Client: My target is muconolactone Delta-isomerase from Actinomycetes: MTSHFIVQIELAAPDDLSAETLVSLRAQETVRARELAEAGALIRLWRIPTRWANIGLWAADDEAALRSTLDSLPLRSLMTITISPVVRHPSDPDGDCNQRTDQR

My starting nanobody, numbered sequentially, is: QVQLQESGGGLVQAGGSLRLSCAASGSTSSTNDMGWYRQAPGKEREQVAGIYKNGDLWYADSVKGRFTISRDNDTVYLQMNSLKPEDTAVYYCAADPDSGFLSGGPYIYWGQGTQVTVSS

Predicted complex (target, then binder):
């Protein structure tokens, strides 16, 4: 059974983290995050303007599984994470079964 | 690794225009995300515009319709029109050479800043 979560991630780097180390960690994070997206664990991702932060829609079996997945991220130690479980709202405009005929 | 050099600042009368330039060098990878920040005396630094890897643009509400960010290869521009005295600040170019996935932003590299002064 798959559950869905809104995950907000805010990042902060310590003053002594070199740019070279950060670039290396980001390259590793990109590989890992791409794997998670391809597996369906990371579904949507939004940038929060002006902040080093994002909001994402994630899927996992439960919150414990989600936290284990997030803890595997290379930059986890720089992240402050907020998790909110969600379900589809009956009034979701995208909730119709025909997907609003978007089969173009 | 990336070095940023701003130019184009100066003194201008209210209603006037300035074009800031930021040249990025020192990396064979282009910088993916770039932006302009400003800091007025006694205020916190704030982002005024951004241009992202996917081509999306972002502007602060205070400059929408007056400022335009653009990019030509490794140079990013900020066209500032209809300038107001409250636009007076040191303007900084910022760059992020790898946007990451979940770690996109903030900008890692910063220029030295260029003063923009708008007289009333």
């Amino acid at each position: 059974m798959t559950s869905h979560f809104i995950v907000q991630i805010e990042l902060a780097a310590p003053d002594d983290l070199s740019a070279e180390t950060l670039v290396s960690l980001r390259a590793q994070e990109t590989v890992r995050a791409r794997e998670l997206a391809e597996a369906g664990a990371l579904i949507r991702l939004w940038r929060i303007p002006t902040r080093w932060a994002n909001i994402g829609l994630w899927a996992a079996d439960d919150e414990a599984a989600l936290r284990s997945t997030l803890d595997s991220l290379p930059l986890r130690s720089l992240m402050t994470i907020t998790i909110s479980p969600v379900v589809r709202h009956p009034s979701d405009p995208d909730g119709d079964c025909n997907q609003r005929t978007d089969q173009r | 690794q990336v070095q940023l050099q701003e130019s184009g600042g100066g003194l201008v009368q209210a209603g006037g225009s300035l074009r800031l330039s930021c040249a990025a060098s020192g990396s064979t990878s282009s910088t993916n995300d770039m932006g302009w920040y400003r800091q007025a005396p006694g205020k916190e630094r704030e982002q005024v515009a951004g241009i992202y890897k996917n081509g999306d643009l972002w502007y602060a509400d205070s400059v929408k319709g007056r400022f335009t960010i653009s990019r030509d290869n490794d140079t990013v521009y900020l066209q500032m029109n209809s300038l107001k005295p409250e636009d007076t600040a040191v303007y900084y170019c910022a760059a992020d050479p790898d946007s990451g996935f979940l770690s996109g932003g903030p900008y890692i590299y910063w220029g030295q800043g260029t003063q923009v002064t708008v007289s009333s």

Consultant: All structures and binding effects here are computed predictions, not measurements.

Client: What do D96L, D98K and I108S do together in the binder's CDR3?

Consultant: That variant is predicted to bind far worse, with no reliable pose. All three original residues meet the target's helical Arg26: Asp96 by a salt bridge, Asp98 by a backbone hydrogen bond, Ile108 by packing. Removing two acids and adding a lysine near an arginine plausibly hurts, though their shares can't be separated.

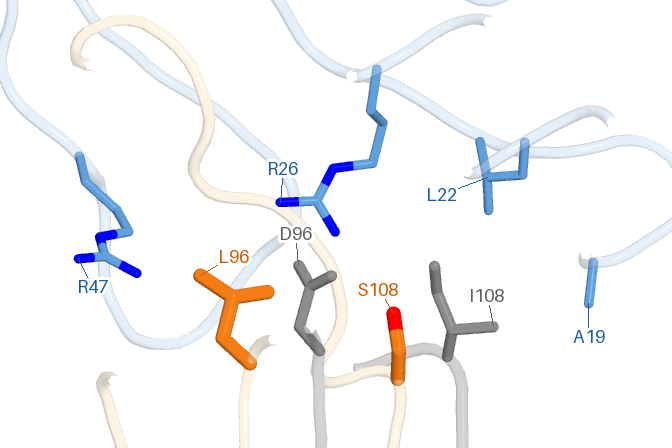
I108S and D96L near target Leu22 and Arg26, with old side chains gray, new ones orange and target residues blue. Here and below, any dashes link polar atoms that lie close in one sampled model; the text follows the consensus of the predictions, so the two can differ.

Client: And P106N, also in CDR3?

Consultant: It is predicted to improve binding and becomes the reference. Like the proline, Asn106 rests against the target's loop residue Trp52. Binder Asp98 gains packing with target Arg26, while binder Ile108 leaves target Leu22. Removing proline's rigid ring may let CDR3 settle differently.

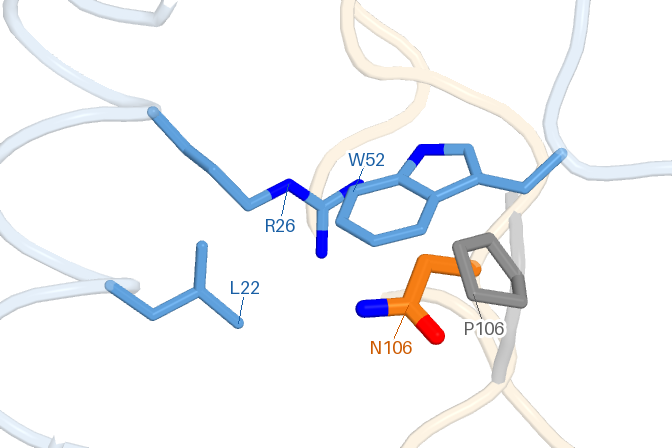
P106N with target Leu22, Arg26 and Trp52.

Client: What about D33S in CDR1?

Consultant: It is predicted to be severely damaging, leaving the placement uncertain. Asp33 forms a salt bridge with Arg47 on a target strand. Serine is shorter and neutral, so this pairing looks like an anchor.

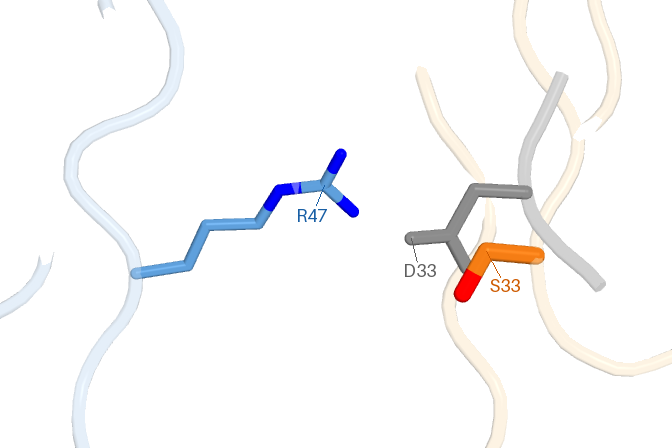
D33S beside target Arg47.

Client: How does G105F fare in CDR3?

Consultant: It is predicted to bind worse. Gly105 only grazes target Arg51 and Trp52. The phenylalanine lies against target Arg47, and that arginine's salt bridge to binder Asp33 disappears, suggesting the ring disturbs a more valuable contact.

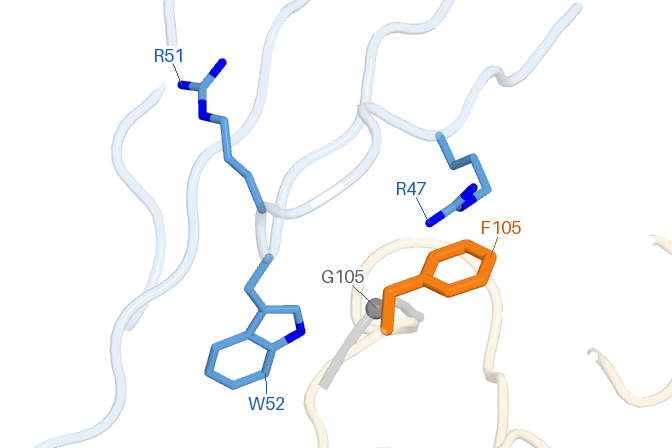
G105F among target Arg47, Arg51 and Trp52.

Client: And next door, G104S?

Consultant: It is predicted to be tolerated, with essentially no change, so the reference keeps glycine. Gly104 brushes target Arg26, Trp52 and Ala53. Serine adds a hydrogen bond to target Arg47 and a backbone one to Trp52, but these bring no computed advantage.

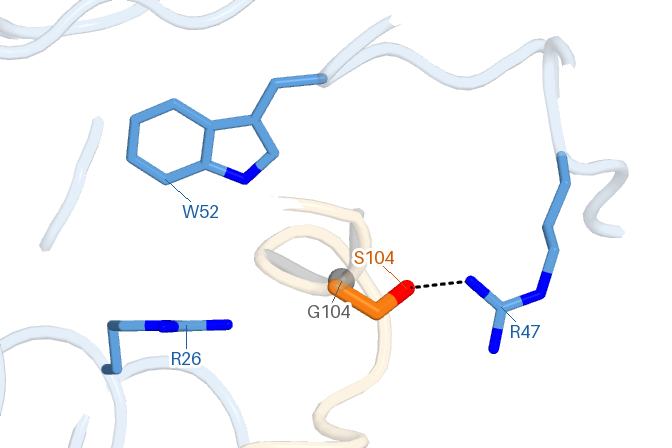
G104S with target Arg26, Arg47 and Trp52.

Client: What if G105E is paired with I108V?

Consultant: The pair is computed to be highly unfavorable, and no dependable pose emerges. Gly105 only skims target Arg51 and Trp52, and Ile108 skims Arg26, so lost contacts explain little. Glutamate may crowd a turn that suits glycine, but valine could contribute too.

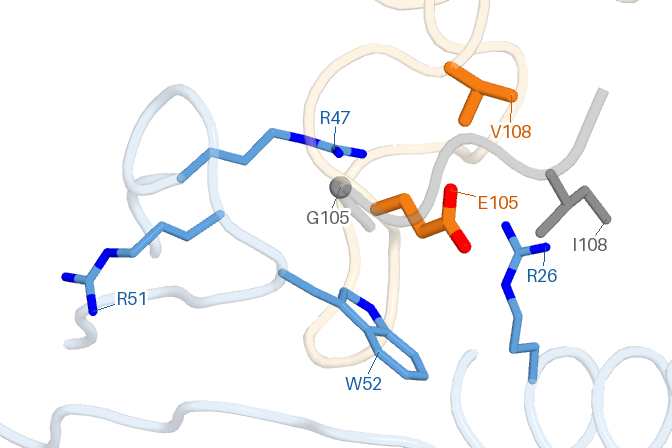
G105E and I108V near target Arg26, Arg47, Arg51 and Trp52.

Client: What does S103F do in CDR3?

Consultant: It is predicted to impair binding sharply, with no convincing pose. Ser103 makes backbone hydrogen bonds to target Arg26 and Trp52, and further bonds and packs with that arginine. Phenylalanine lacks the hydroxyl and is probably too bulky for this spot.

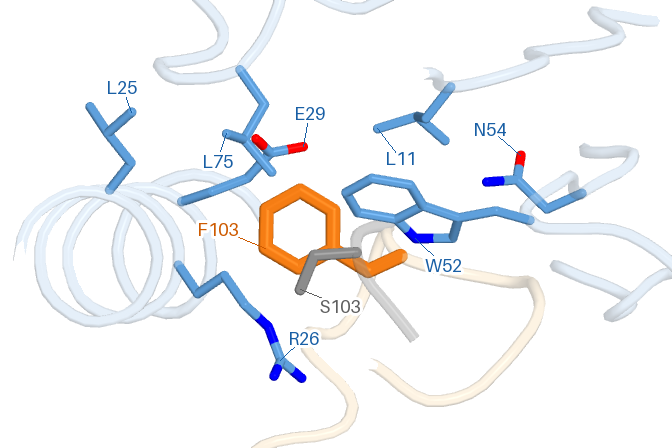
S103F amid target Arg26, Glu29, Trp52 and Asn54.

Client: How about D96W with N106E?

Consultant: This variant is predicted to bind much worse and cannot be placed reliably. Tryptophan cannot reproduce Asp96's salt bridge to target Arg26, and glutamate puts a charge where Asn106 meets target Trp52. Either could be responsible.

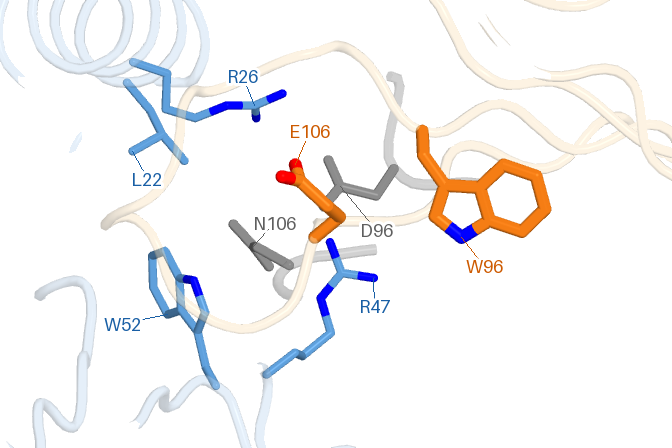
N106E and D96W near target Arg26, Arg47 and Trp52.

Client: And S103E?

Consultant: It is predicted to be very damaging, again without a trustworthy pose. An acid might seem to suit target Arg26, but both glutamate and phenylalanine outgrow serine. I infer that the bonds to target Arg26 and Trp52 depend on a small residue.

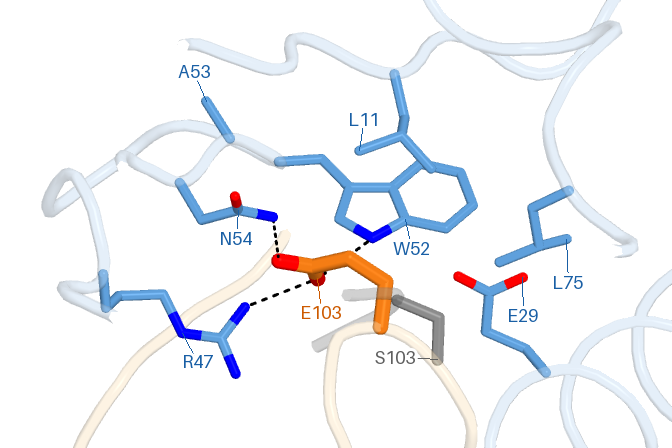
S103E amid target Glu29, Arg47, Trp52 and Asn54.

Client: What about K53S in CDR2 together with D98F?

Consultant: The combination is predicted to be advantageous, and both mutations enter the reference. Binder position 53 has no lasting target contact either way. Phe98 keeps the aspartate's backbone bond and packing with target Arg26, and extends along the helix to Val23 and Ala27. Binder Ser99 and Asn106 gain backbone bonds to target Arg47 and Arg26, respectively. Covering that nonpolar patch is a plausible reason, though neither mutation appears alone.

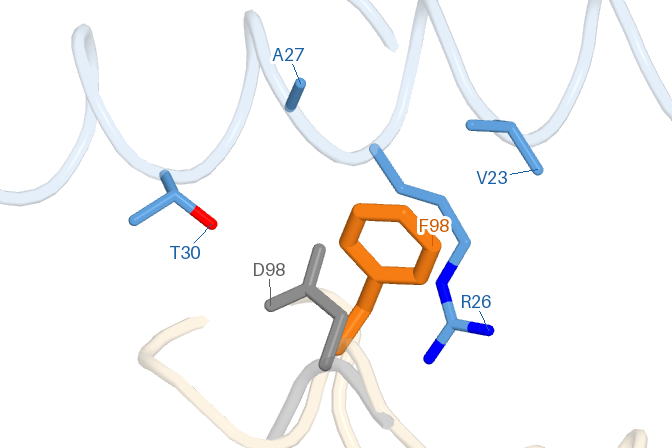
D98F with target Val23, Arg26, Ala27 and Thr30.

Client: Suppose CDR3 takes G100V, S103E and G105N.

Consultant: That is computed to be strongly unfavorable, with the pose unresolved. Both glycines touch the target only lightly, whereas Ser103 bonds to target Arg26 and Trp52. S103E alone is already predicted to be damaging, so little can be inferred about the others.

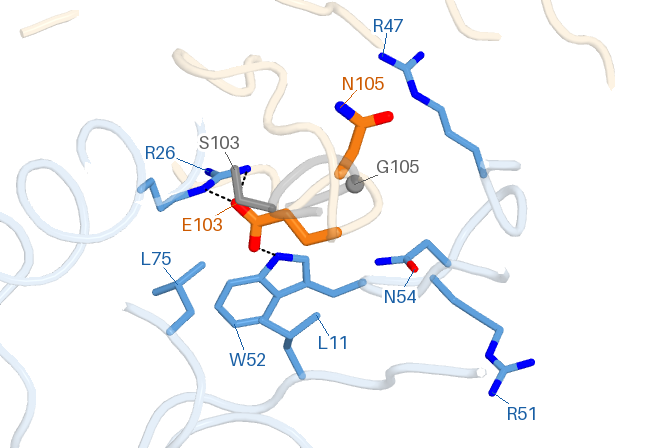
S103E and G105N near target Arg26, Arg47, Arg51 and Trp52.

Client: What does G104A do?

Consultant: Predicted binding is about the same, and the reference stays. Glycine's backbone bond to target Trp52 gives way to faint contacts with Arg26, Arg47, Trp52 and Ala53. As with serine, a small side chain seems to fit without helping.

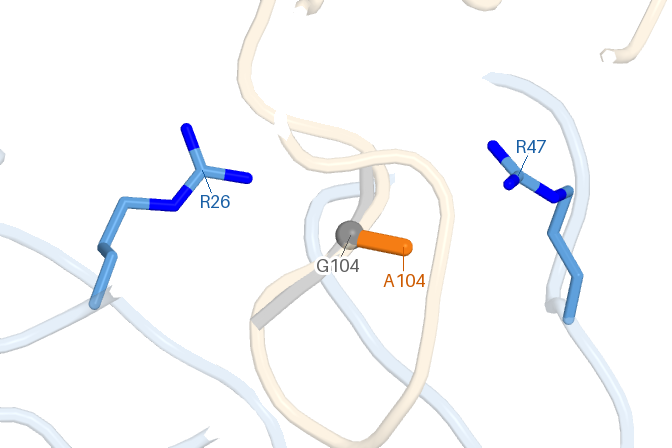
G104A with target Arg26 and Arg47.

Client: And W58M in CDR2, with S99M and N106W?

Consultant: Together they are predicted to impair binding greatly. Binder Trp58 covers the target's loop residues Pro49 and Thr50, while methionine retains only Thr50. Met99 loses serine's backbone bond to target Arg47. Trp106 keeps asparagine's contacts and adds target Leu22, but binder Phe98 loses its backbone bond to target Arg26. The losses seem to outweigh the added packing.

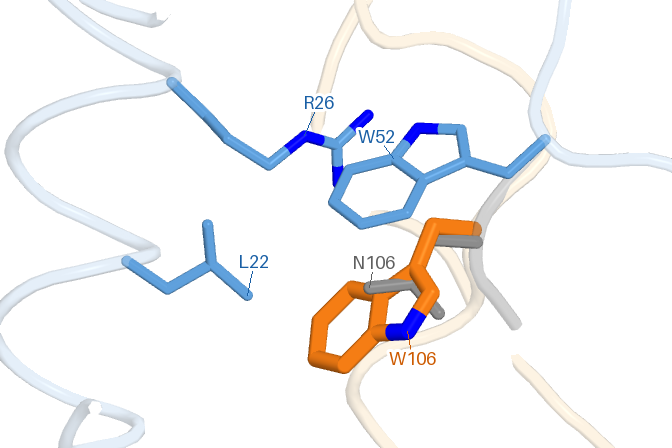
N106W beside target Leu22, Arg26 and Trp52.

Client: How do D33Y, F101W and G104I fare?

Consultant: They are predicted to bind far worse, with no credible pose. Tyrosine removes the charge that pairs with target Arg47, which could suffice, judging by D33S. Tryptophan also enlarges Phe101 where it lies on target Thr30, Ala33 and Arg34, and isoleucine adds bulk where Gly104 bonds to target Trp52.

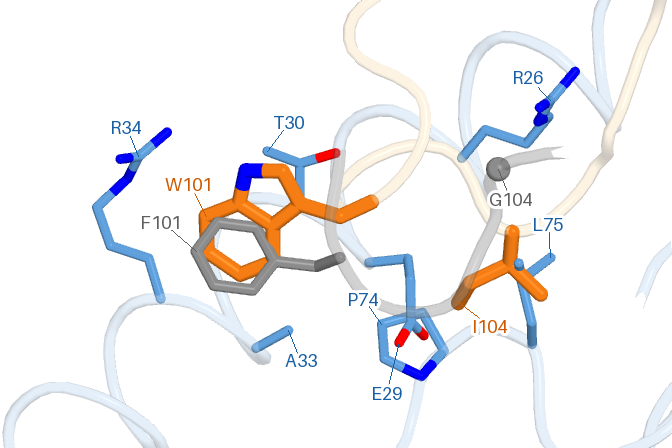
G104I and F101W, laid onto the reference's pose, near target Arg26, Thr30, Ala33 and Arg34.

Client: What about D96G, F101H and N106D?

Consultant: This set is predicted to be heavily damaging, and its placement is unclear. Glycine gives up the salt bridge to target Arg26. Histidine makes the ring against the target's helix more polar, and aspartate adds charge where Asn106 meets target Arg26 and Trp52. No single cause is isolated.

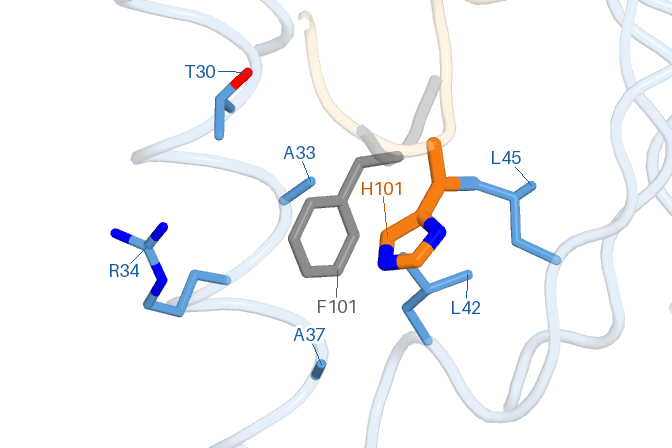
F101H near target Thr30, Ala33 and Arg34.

Client: And D96E by itself?

Consultant: It is predicted to bind much worse. Glu96 keeps the salt bridge to target Arg26 and even packs against it, but binder Phe98 loses target Ala27 and binder Leu102 loses target Ile9. The extra methylene may shift CDR3, although these modest changes don't fully explain so large a drop.

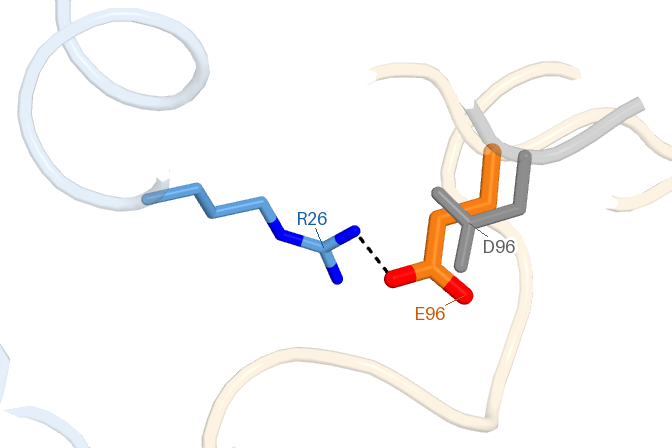
D96E beside target Arg26.

Client: What if D96E comes with L102F?

Consultant: That is computed to be very unfavorable, now without a dependable pose. Leu102 fills a largely hydrophobic pocket formed by target Ile9, Glu29, Ala33, Leu45, Trp58 and Leu73, and makes a backbone bond to target Asn54. Phenylalanine may overfill it, but D96E obscures its effect.

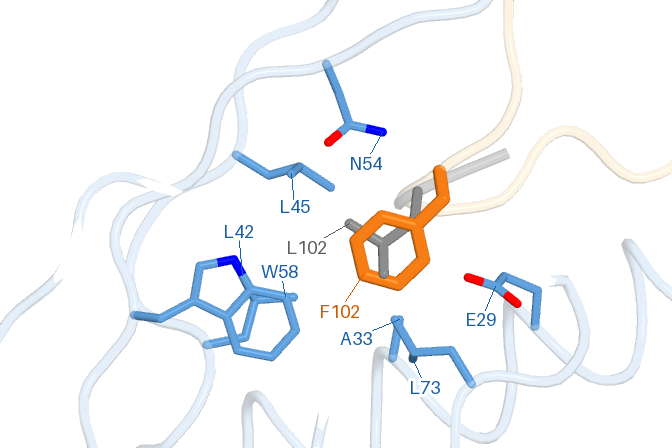
L102F among target Glu29, Ala33, Leu45, Trp58 and Leu73.

Client: How about N32Y in CDR1, with G100L and F101G?

Consultant: This variant is predicted to bind better, and the reference takes all three. Binder position 32 makes no steady target contact before or after. Leu100 forms a backbone bond to target Thr30, which glycine merely brushed. Gly101 gives up the ring's packing on target Thr30, Ala33 and Arg34, and binder Phe98 loses its backbone bond to target Arg26. The loop may sit more comfortably, but the contacts don't clearly account for the gain.

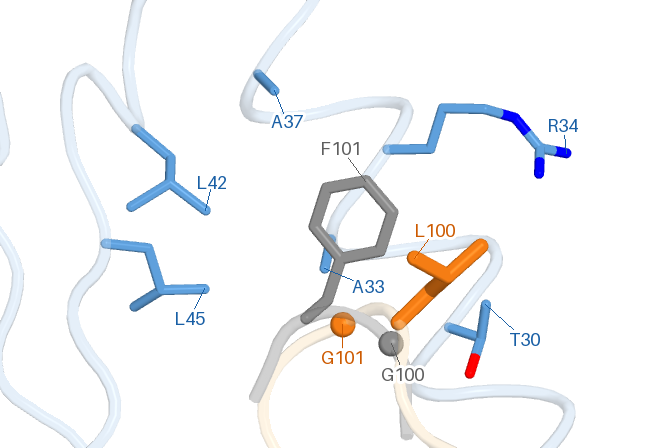
F101G and G100L near target Thr30, Ala33 and Arg34.

Client: And G101R with G104D?

Consultant: They are predicted to impair binding severely, leaving no reliable pose. Gly101 lies lightly against target Thr30, Ala33 and Leu45, and Gly104 against Arg26, Arg47, Trp52 and Ala53. Larger, charged side chains may fit poorly at either site.

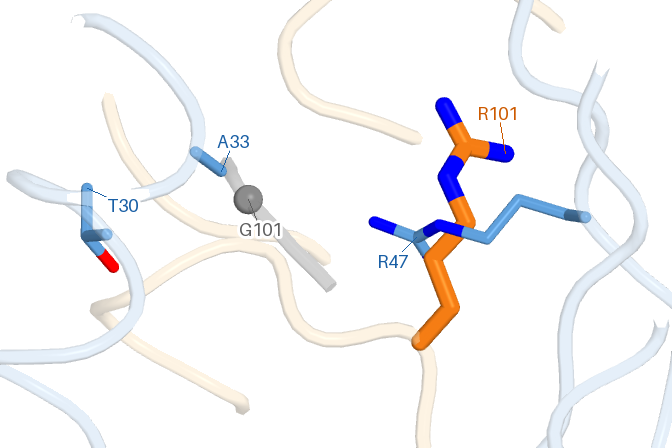
G101R, laid onto the reference's pose, near target Thr30, Ala33 and Arg47.

Client: Which design is best overall?

Consultant: The one carrying N32Y, K53S, D98F, G100L, F101G and P106N. It is predicted to bind far better than the start, with a confidently modelled interface.

Its sequence is: QVQLQESGGGLVQAGGSLRLSCAASGSTSSTYDMGWYRQAPGKEREQVAGIYSNGDLWYADSVKGRFTISRDNDTVYLQMNSLKPEDTAVYYCAADPFSLGLSGGNYIYWGQGTQVTVSS

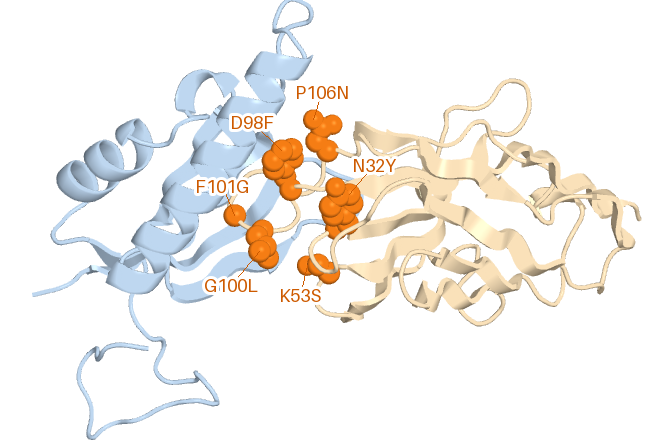
The final complex, with the target pale blue, the binder pale orange and side chains differing from the start as orange spheres.

Client: So what does this target want from a binder?

Consultant: The predictions favor aspartates at binder positions 33 and 96, pairing with target Arg47 and Arg26. In CDR3, they favor leucine in the hydrophobic pocket at 102, a small serine at 103 and asparagine over proline at 106. The best design also lays Phe98 along the target's helix and makes backbone bonds from Ser99 and Leu100, though their individual worth is unknown. Its CDR2 aromatics, Tyr52 and Trp58, cover target Arg47 and the Pro49–Thr50 loop, respectively.

Binder position 104 accepts glycine, alanine or serine, and 101 can do without its ring, at least alongside Tyr32 and Leu100. The predictions argue against removing either aspartate, lengthening Asp96 even to glutamate, or adding bulk at 103 or 105.